# Minibinder edits against a bacterial lipoyl-binding domain

The target is a bacterial lipoyl-binding domain-containing protein.

Target sequence: MIELVISQEEWPAEQQVDGMVAEWKAAVGDTVKLGETILEIVVVKTNMEVPAPVSGILQEICVAKGELFKPETVLARIG

Starting binder sequence: SKSEKELREELIKKANELKDAIENGKVKKVSDVEGHVDEIIDLVEKIAEKRGESSDNMKFYMEVLVESVGKGRTEAMVRILNNVLAFAQ

This is the structural model for those sequences.
Amino acid sequence: MIELVISQEEWPAEQQVDGMVAEWKAAVGDTVKLGETILEIVVVKTNMEVPAPVSGILQEICVAKGELFKPETVLARIG
Amino acid sequence: SKSEKELREELIKKANELKDAIENGKVKKVSDVEGHVDEIIDLVEKIAEKRGESSDNMKFYMEVLVESVGKGRTEAMVRILNNVLAFAQ
């Protein structure tokens, strides 16, 4: 089981602000491929497309569309 | 026309006013925020235009704020306004 996270190192060099999930592009139960964009987030001015870190099945979405999250938060589980 | 600095100062004032109203329990339904939300969106659009930037992310934040009112998610509303304040800097 692989956890999808966005590290502090990947976080924009802006102030201490939360990110927000803009859109999940895959649903629980979907097969995703390594490198496939499965999530879009926003952090103030930045839109980030987030790729699947492995191929597998999207087992769990931990942060829903419109929810705020900090760096290192587990966003999904793929396995 | 107003300068970006004047617009940023107005945005900071309006965002803090809404944040204070939320923290003091004065926001219970969507109609309690519609005026402030409209003013904040107008200010965000004007600032983004002067900066040559999109206002889409800030507008999305404000949509989620309105949705959060209906769900009673006070902490989420405040955290959203902190992101709006960051935009205003």

Every statement about binding comes from a prediction of the interface, so structures and outcomes alike are computed rather than measured.

## The target-facing side of helix 3

The first mutant changed the binder's Phe60 to Leu, and predicted binding was weaker than for the starting design, which served as the reference. In helix 3, the Phe60 ring had rested on the target's Met20 and Ala22. The smaller leucine may have covered this nonpolar strand surface less well, but the mutant could not be placed reliably on the target.

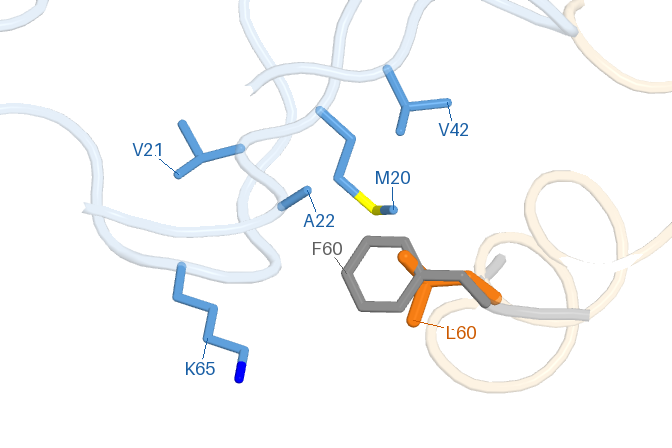
Phe60 to Leu near the target's Met20, Ala22 and Val42, with the old side chain in gray, the new one in orange and target residues in blue. Dashes in these pictures mark polar contacts in a single prediction; only those that persist from model to model count as bonds in the text.

Asn57 to Leu, also in helix 3, was predicted to be strongly deleterious. The asparagine had lain against the target's Val42 while hydrogen bonding to Asn47 and to the backbone of Val44. No trustworthy model of the complex emerged, but a leucine side chain cannot form either bond, which is a plausible cause.

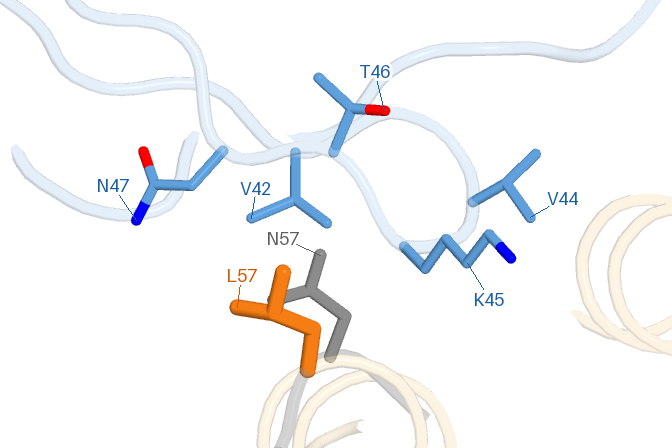
Asn57 to Leu, with the target's Val42, Val44 and Asn47.

## Helix 4 and neighbouring positions

With Ala76 to Lys in helix 4, computed binding went up sharply. Alanine had only grazed the target's Leu68, whereas lysine reached a salt bridge with Glu67 and a hydrogen bond to the backbone of Gly66. A long, positively charged side chain apparently suited this acidic stretch of strand. The mutant became the reference.

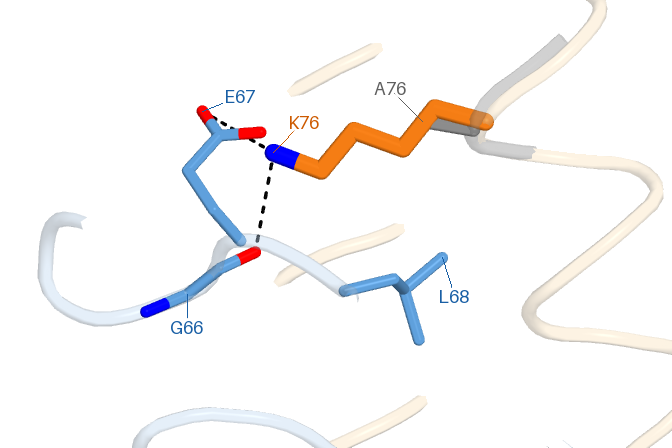
Ala76 to Lys, with the target's Gly66, Glu67 and Leu68.

The next mutant combined Asn57 to Met with Asn83 to Pro, and was predicted to destabilize the complex greatly. Met57 lay along the target's Val42, Lys45, Thr46 and Asn47 without the asparagine's hydrogen bonds. In helix 4, Pro83 kept a contact with the target's Val44 and added Val17, but gave up a hydrogen bond to the Asp18 backbone. The binder's Ala86 also settled against Val44. The added packing seemingly did not make up for the lost bonds, and proline can distort a helix, so either edit could have been responsible.

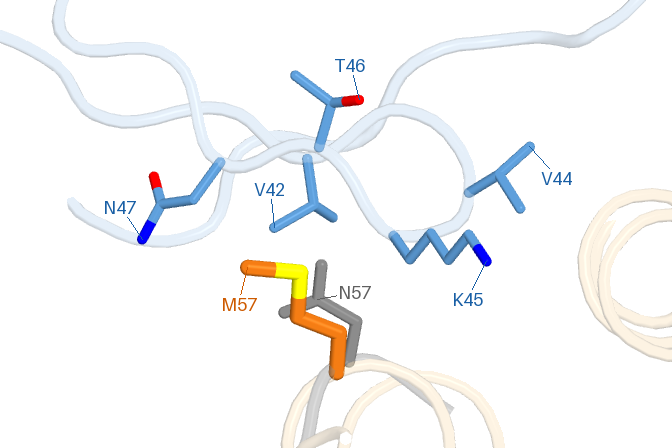
Asn57 to Met, with the target's Val42, Lys45, Thr46 and Asn47.

Glu53 to Asp together with Ile80 to Gln gave much weaker predicted binding. Glu53, in a binder loop, had formed a salt bridge with the target's Lys45, and Ile80 in helix 4 had leaned on Met20. The pair shortened an acid and put a polar amide beside a nonpolar residue. The modelled arrangement was too uncertain to show which mattered.

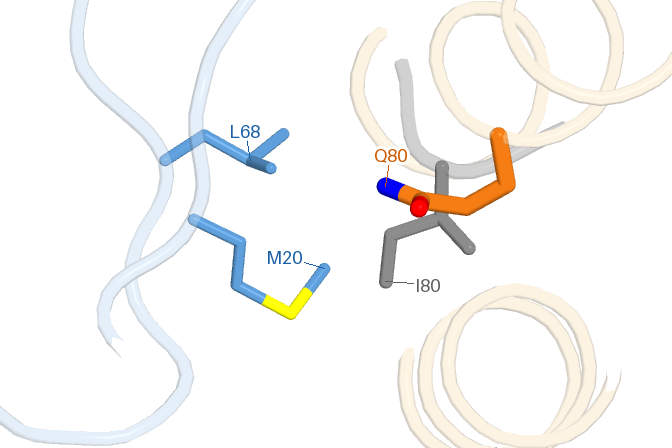
Ile80 to Gln, with the target's Met20 and Leu68.

## The surface around the target's Met20

Phe60 to Leu was tried again, now alongside Lys76, and was again predicted to impair binding. In this reference, phenylalanine spanned the target's Met20, Ala22 and Val42, but leucine reached only Met20. The binder's Ile80 also left Met20, and both it and Lys76 came to rest on the target's Leu68. Thinner coverage of the Met20 patch may explain the decline.

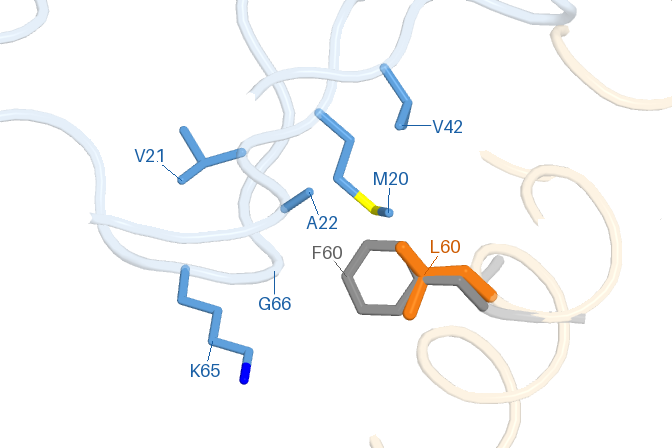
Phe60 to Leu, with the target's Met20, Ala22 and Val42.

For Ile80 to Glu combined with Phe87 to Trp, computed binding went down steeply. The isoleucine had contacted the target's Met20, and Phe87, near the end of helix 4, had lain against Lys45. No dependable structure was obtained. Burying a charge beside methionine would be costly, although the bulkier ring at 87 could also have contributed.

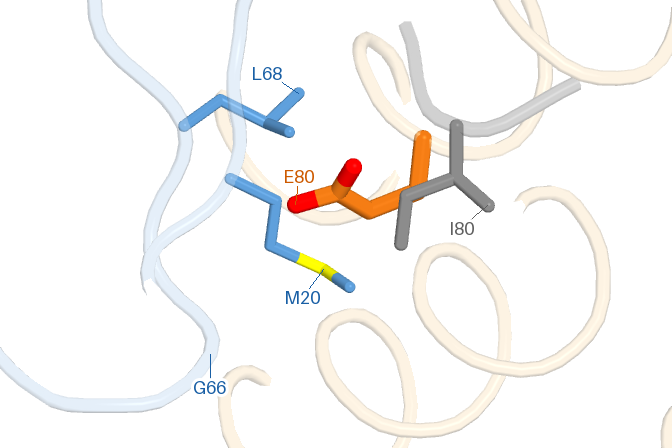
Ile80 to Glu, with the target's Met20, Gly66 and Leu68.

## Helix 4, the loop before it and the target's charged residues

Lys76 to Trp was predicted to be highly deleterious. Tryptophan lay over the target's Glu67 and Leu68, replacing lysine's salt bridge and its hydrogen bond to Gly66. Elsewhere the binder lost the salt bridge from Arg73 to Glu67, the hydrogen bond from Asn57 to Val44 and the contact of Ile80 with Met20. Its Tyr61 gained hydrogen bonds to the target backbone at Asp18 and Val42, and its Arg79 pressed against Asp18. The interface appeared to shift, with bulk a poor substitute for charge.

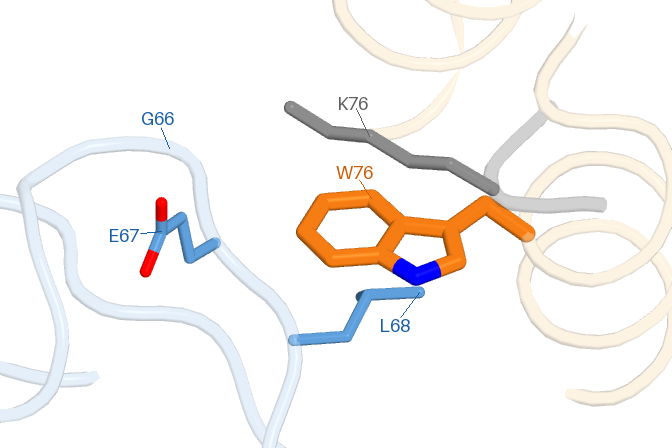
Lys76 to Trp, with the target's Gly66, Glu67 and Leu68.

A mutant carrying Arg79 to Ser and Phe87 to Glu had far weaker predicted binding. Arg79 in helix 4 had paired with the target's Asp18 and lain on Leu68, albeit near the like-charged Lys70. Serine retained only a hydrogen bond to Asp18. Glu87 merely brushed the target's Val44 and Lys45, forming no salt bridge in exchange for the ring's packing. A new contact between the binder's Lys76 and the target's Leu68 evidently did not offset these losses, whose separate costs remained unknown.

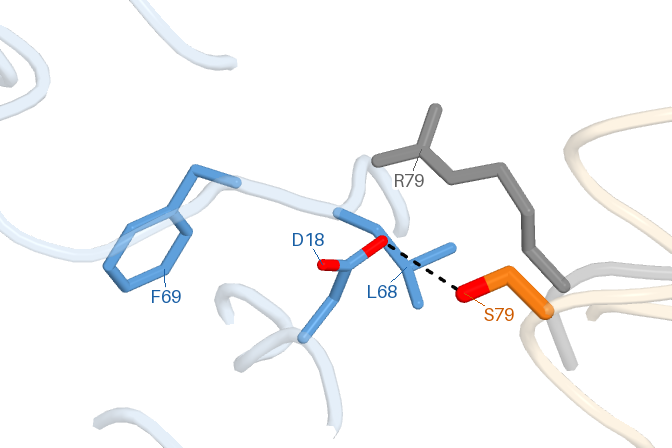
Arg79 to Ser, with the target's Asp18, Leu68 and Phe69.

Changing Arg73 to Leu, in the loop before helix 4, was predicted to destabilize the complex. Arginine had made a salt bridge with the target's Glu67, while leucine found no lasting partner. This suggested that Glu67 was best served by two basic residues, Arg73 and Lys76.

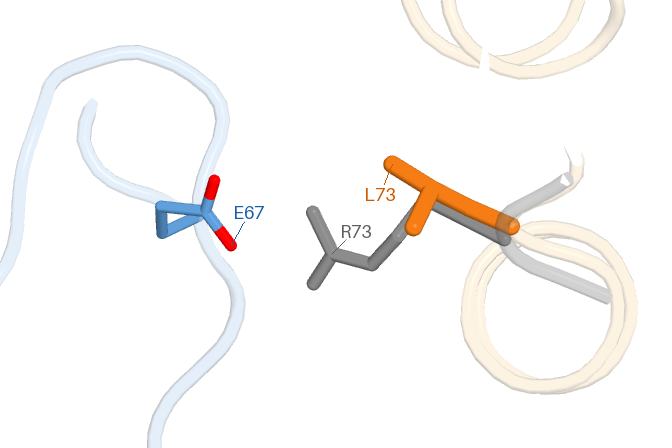
Arg73 to Leu, with the target's Glu67.

When Ala86 to Ser was paired with Phe87 to Leu at the end of helix 4, computed binding went down. Alanine had sat at the fringe of the target's Gln15, Val17 and Val44, and serine stayed faintly in touch with Val44 alone. Leu87 scarcely reached the target's Lys45, on which the ring had rested. Both edits loosened this end of the interface, and neither could be singled out.

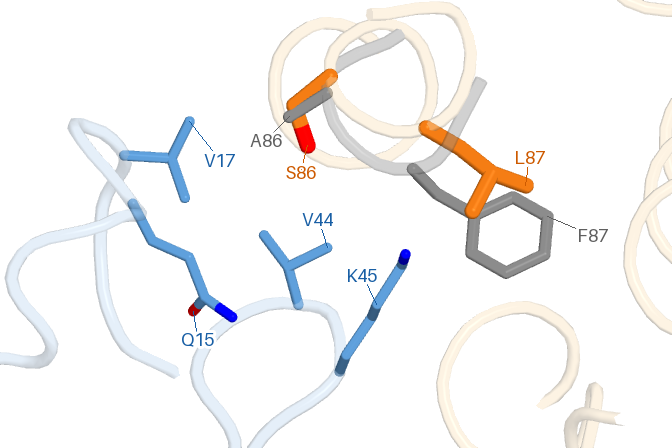
Ala86 to Ser and Phe87 to Leu, with the target's Gln15, Val17, Val44 and Lys45.

## The target's Asp18 and Met20 region and Lys45

Phe60 to Met with Arg79 to Ala was predicted to impair binding. Met60 kept contact with the target's Met20 and Val42 but not Ala22. Ala79 touched Asp18 without the salt bridge or the reach to Leu68. The binder's Ile80 moved from Met20 to Leu68, which Lys76 also touched, while its Val64 left Gly66 and its Tyr61 gained a hydrogen bond to the Val42 backbone. Either the lost charge pair or the altered packing could account for the result.

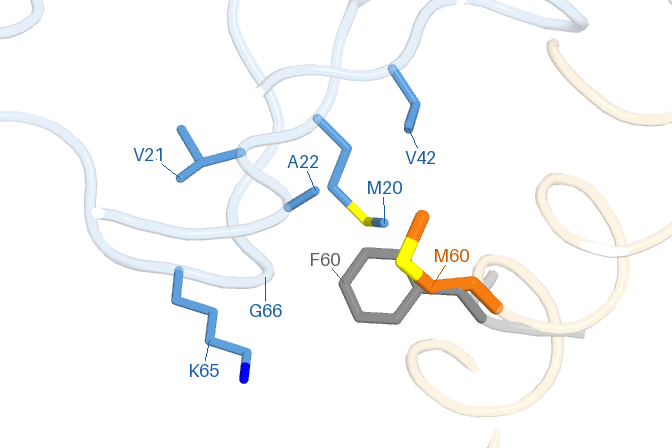
Phe60 to Met, with the target's Met20, Ala22 and Val42.

The next mutant joined Phe60 to Leu with Asn83 to Leu, and predicted binding was stronger. Leu60 lay on the target's Met20 and Ala22, without the ring's contact with Val42. Leu83 rested against the target's Asp18, giving up asparagine's backbone hydrogen bond there and its contact with Val44. Since Leu60 without Leu83 had been predicted to be deleterious, the gain appeared to depend on Leu83, although that edit was never tested with Phe60. The contacts offered no clear explanation. Both edits were carried into the new reference.

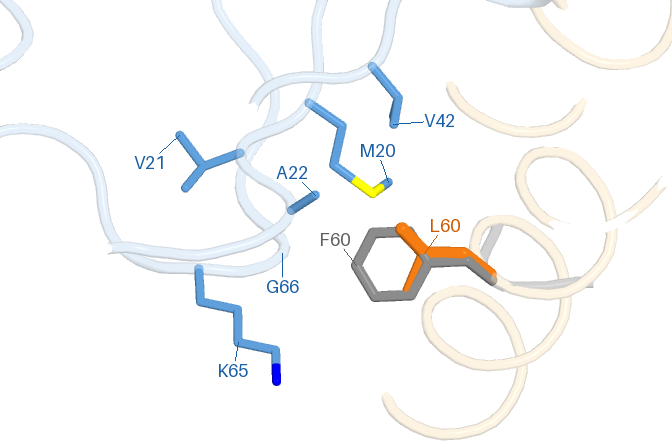
Phe60 to Leu, with the target's Met20, Ala22 and Val42.

Glu53 to Asp on its own was predicted to be neutral, and the reference kept glutamate. The shorter acid still formed the salt bridge with the target's Lys45, perhaps because both partners sit in adaptable loops. This pointed to Gln80 as the likelier problem in the earlier mutant containing Asp53, though the background had since changed.

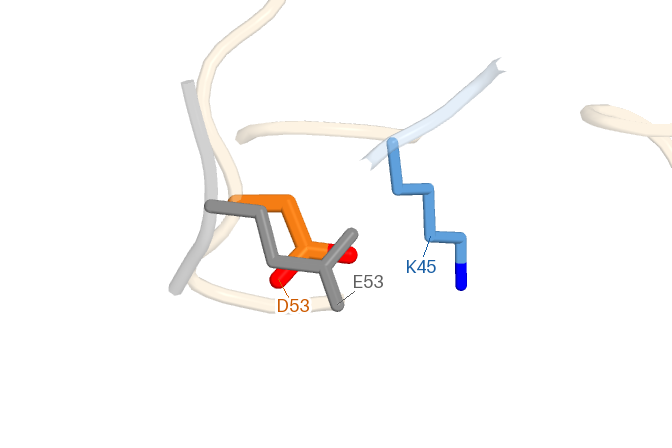
Glu53 to Asp, with the target's Lys45.

With Leu60 to His and Arg79 to Tyr, computed binding fell a long way. Leu60 had covered the target's Met20 and Ala22, and Arg79 had engaged Asp18 and Leu68. A polar ring on the nonpolar patch and the removal of a positive charge were both plausible causes, but the binder's placement was too doubtful to judge.

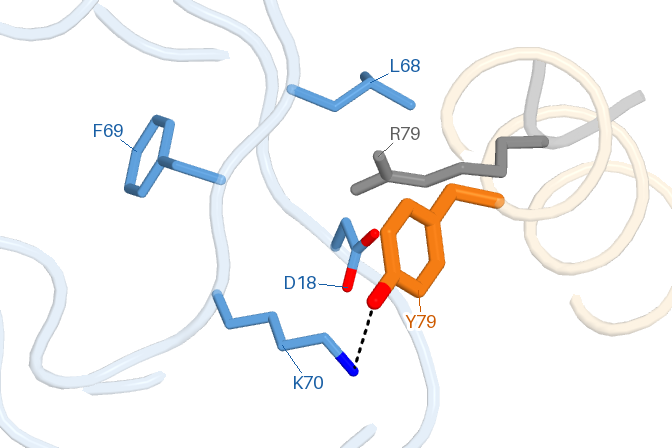
Arg79 to Tyr, with the target's Asp18, Leu68 and Lys70.

## Along helix 4

Leu83 to Trp was predicted to destabilize the complex severely. Leucine had fitted against the target's Asp18, and the much larger indole may have lacked room there. Without a credible model of the complex, crowding remained an inference.

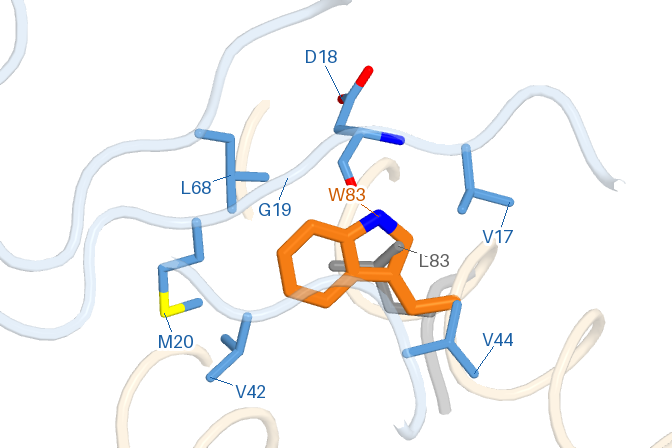
Leu83 to Trp, with the target's Val17, Asp18, Met20 and Val44.

Returning Lys76 to Ala made predicted binding much weaker. The salt bridge to the target's Glu67 and the hydrogen bond to Gly66 disappeared, leaving a glancing contact with Leu68. The binder's Arg73 also lost its bridge to Glu67, as it had with Trp76, suggesting that lysine helped hold this whole corner in place.

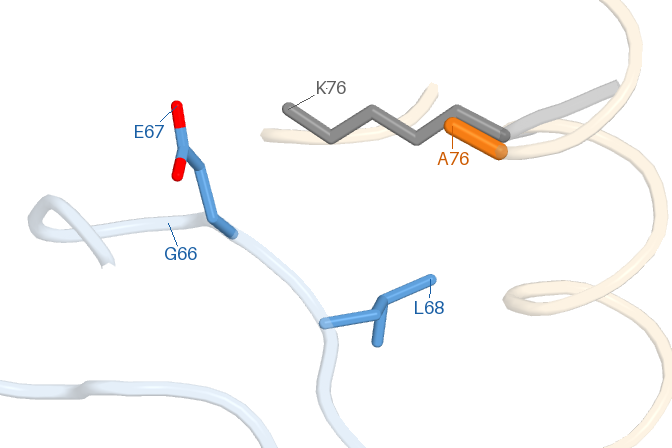
Lys76 to Ala, with the target's Gly66, Glu67 and Leu68.

Ala86 to Ile was predicted to be beneficial. Alanine had hardly reached the target's Val44, whereas isoleucine nestled against both Val17 and Val44. The larger branched side chain probably filled space beside these two nonpolar loop residues. This mutant became the reference.

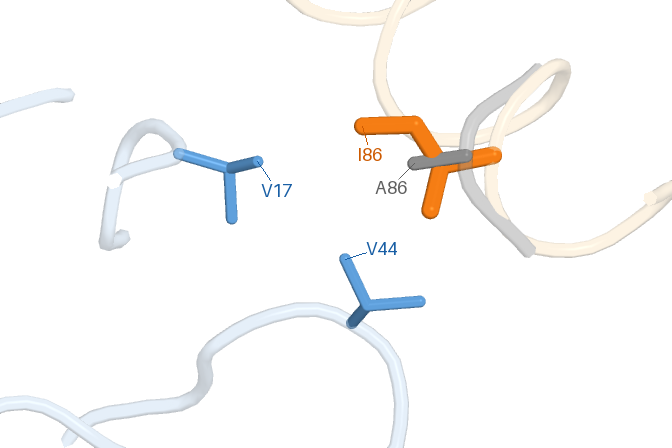
Ala86 to Ile, with the target's Val17 and Val44.

## The interface as a whole

The best design overall carried Phe60 to Leu, Ala76 to Lys, Asn83 to Leu and Ala86 to Ile. Its interface was modelled with confidence, and its predicted binding was far stronger than that of the starting design.

Final binder sequence: SKSEKELREELIKKANELKDAIENGKVKKVSDVEGHVDEIIDLVEKIAEKRGESSDNMKLYMEVLVESVGKGRTEKMVRILNLVLIFAQ

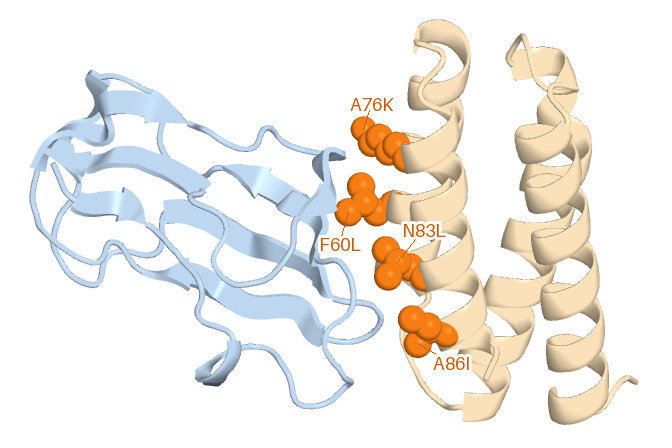
The whole final complex, with the target in pale blue, the binder in pale orange and the side chains that differ from the start as orange spheres.

The predictions favored a nonpolar centre over the target's Met20, Ala22, Val42 and Val44, supplied by the binder's Met58, Leu60, Tyr61, Val64 and Ile80, and extended toward Val17 by Ile86. Met58, Tyr61 and Val64 were never edited, so their roles rest on modelled contacts alone. Leucine at 60 was favored only together with leucine at 83. Beside this centre, Asn57 provided hydrogen bonds that nonpolar replacements could not.

Around the edge, the predictions favored complementary charges: Lys76 above all, with Arg73, for the target's Glu67, and either glutamate or aspartate at 53 for Lys45. Arg79, facing Asp18, and Phe87 also seemed worth keeping, though they were changed only in double mutants. The predictions argued against tryptophan at 76 or 83, against removing the charge at 73 or 76 and, less certainly, against polar side chains at 60 or 80.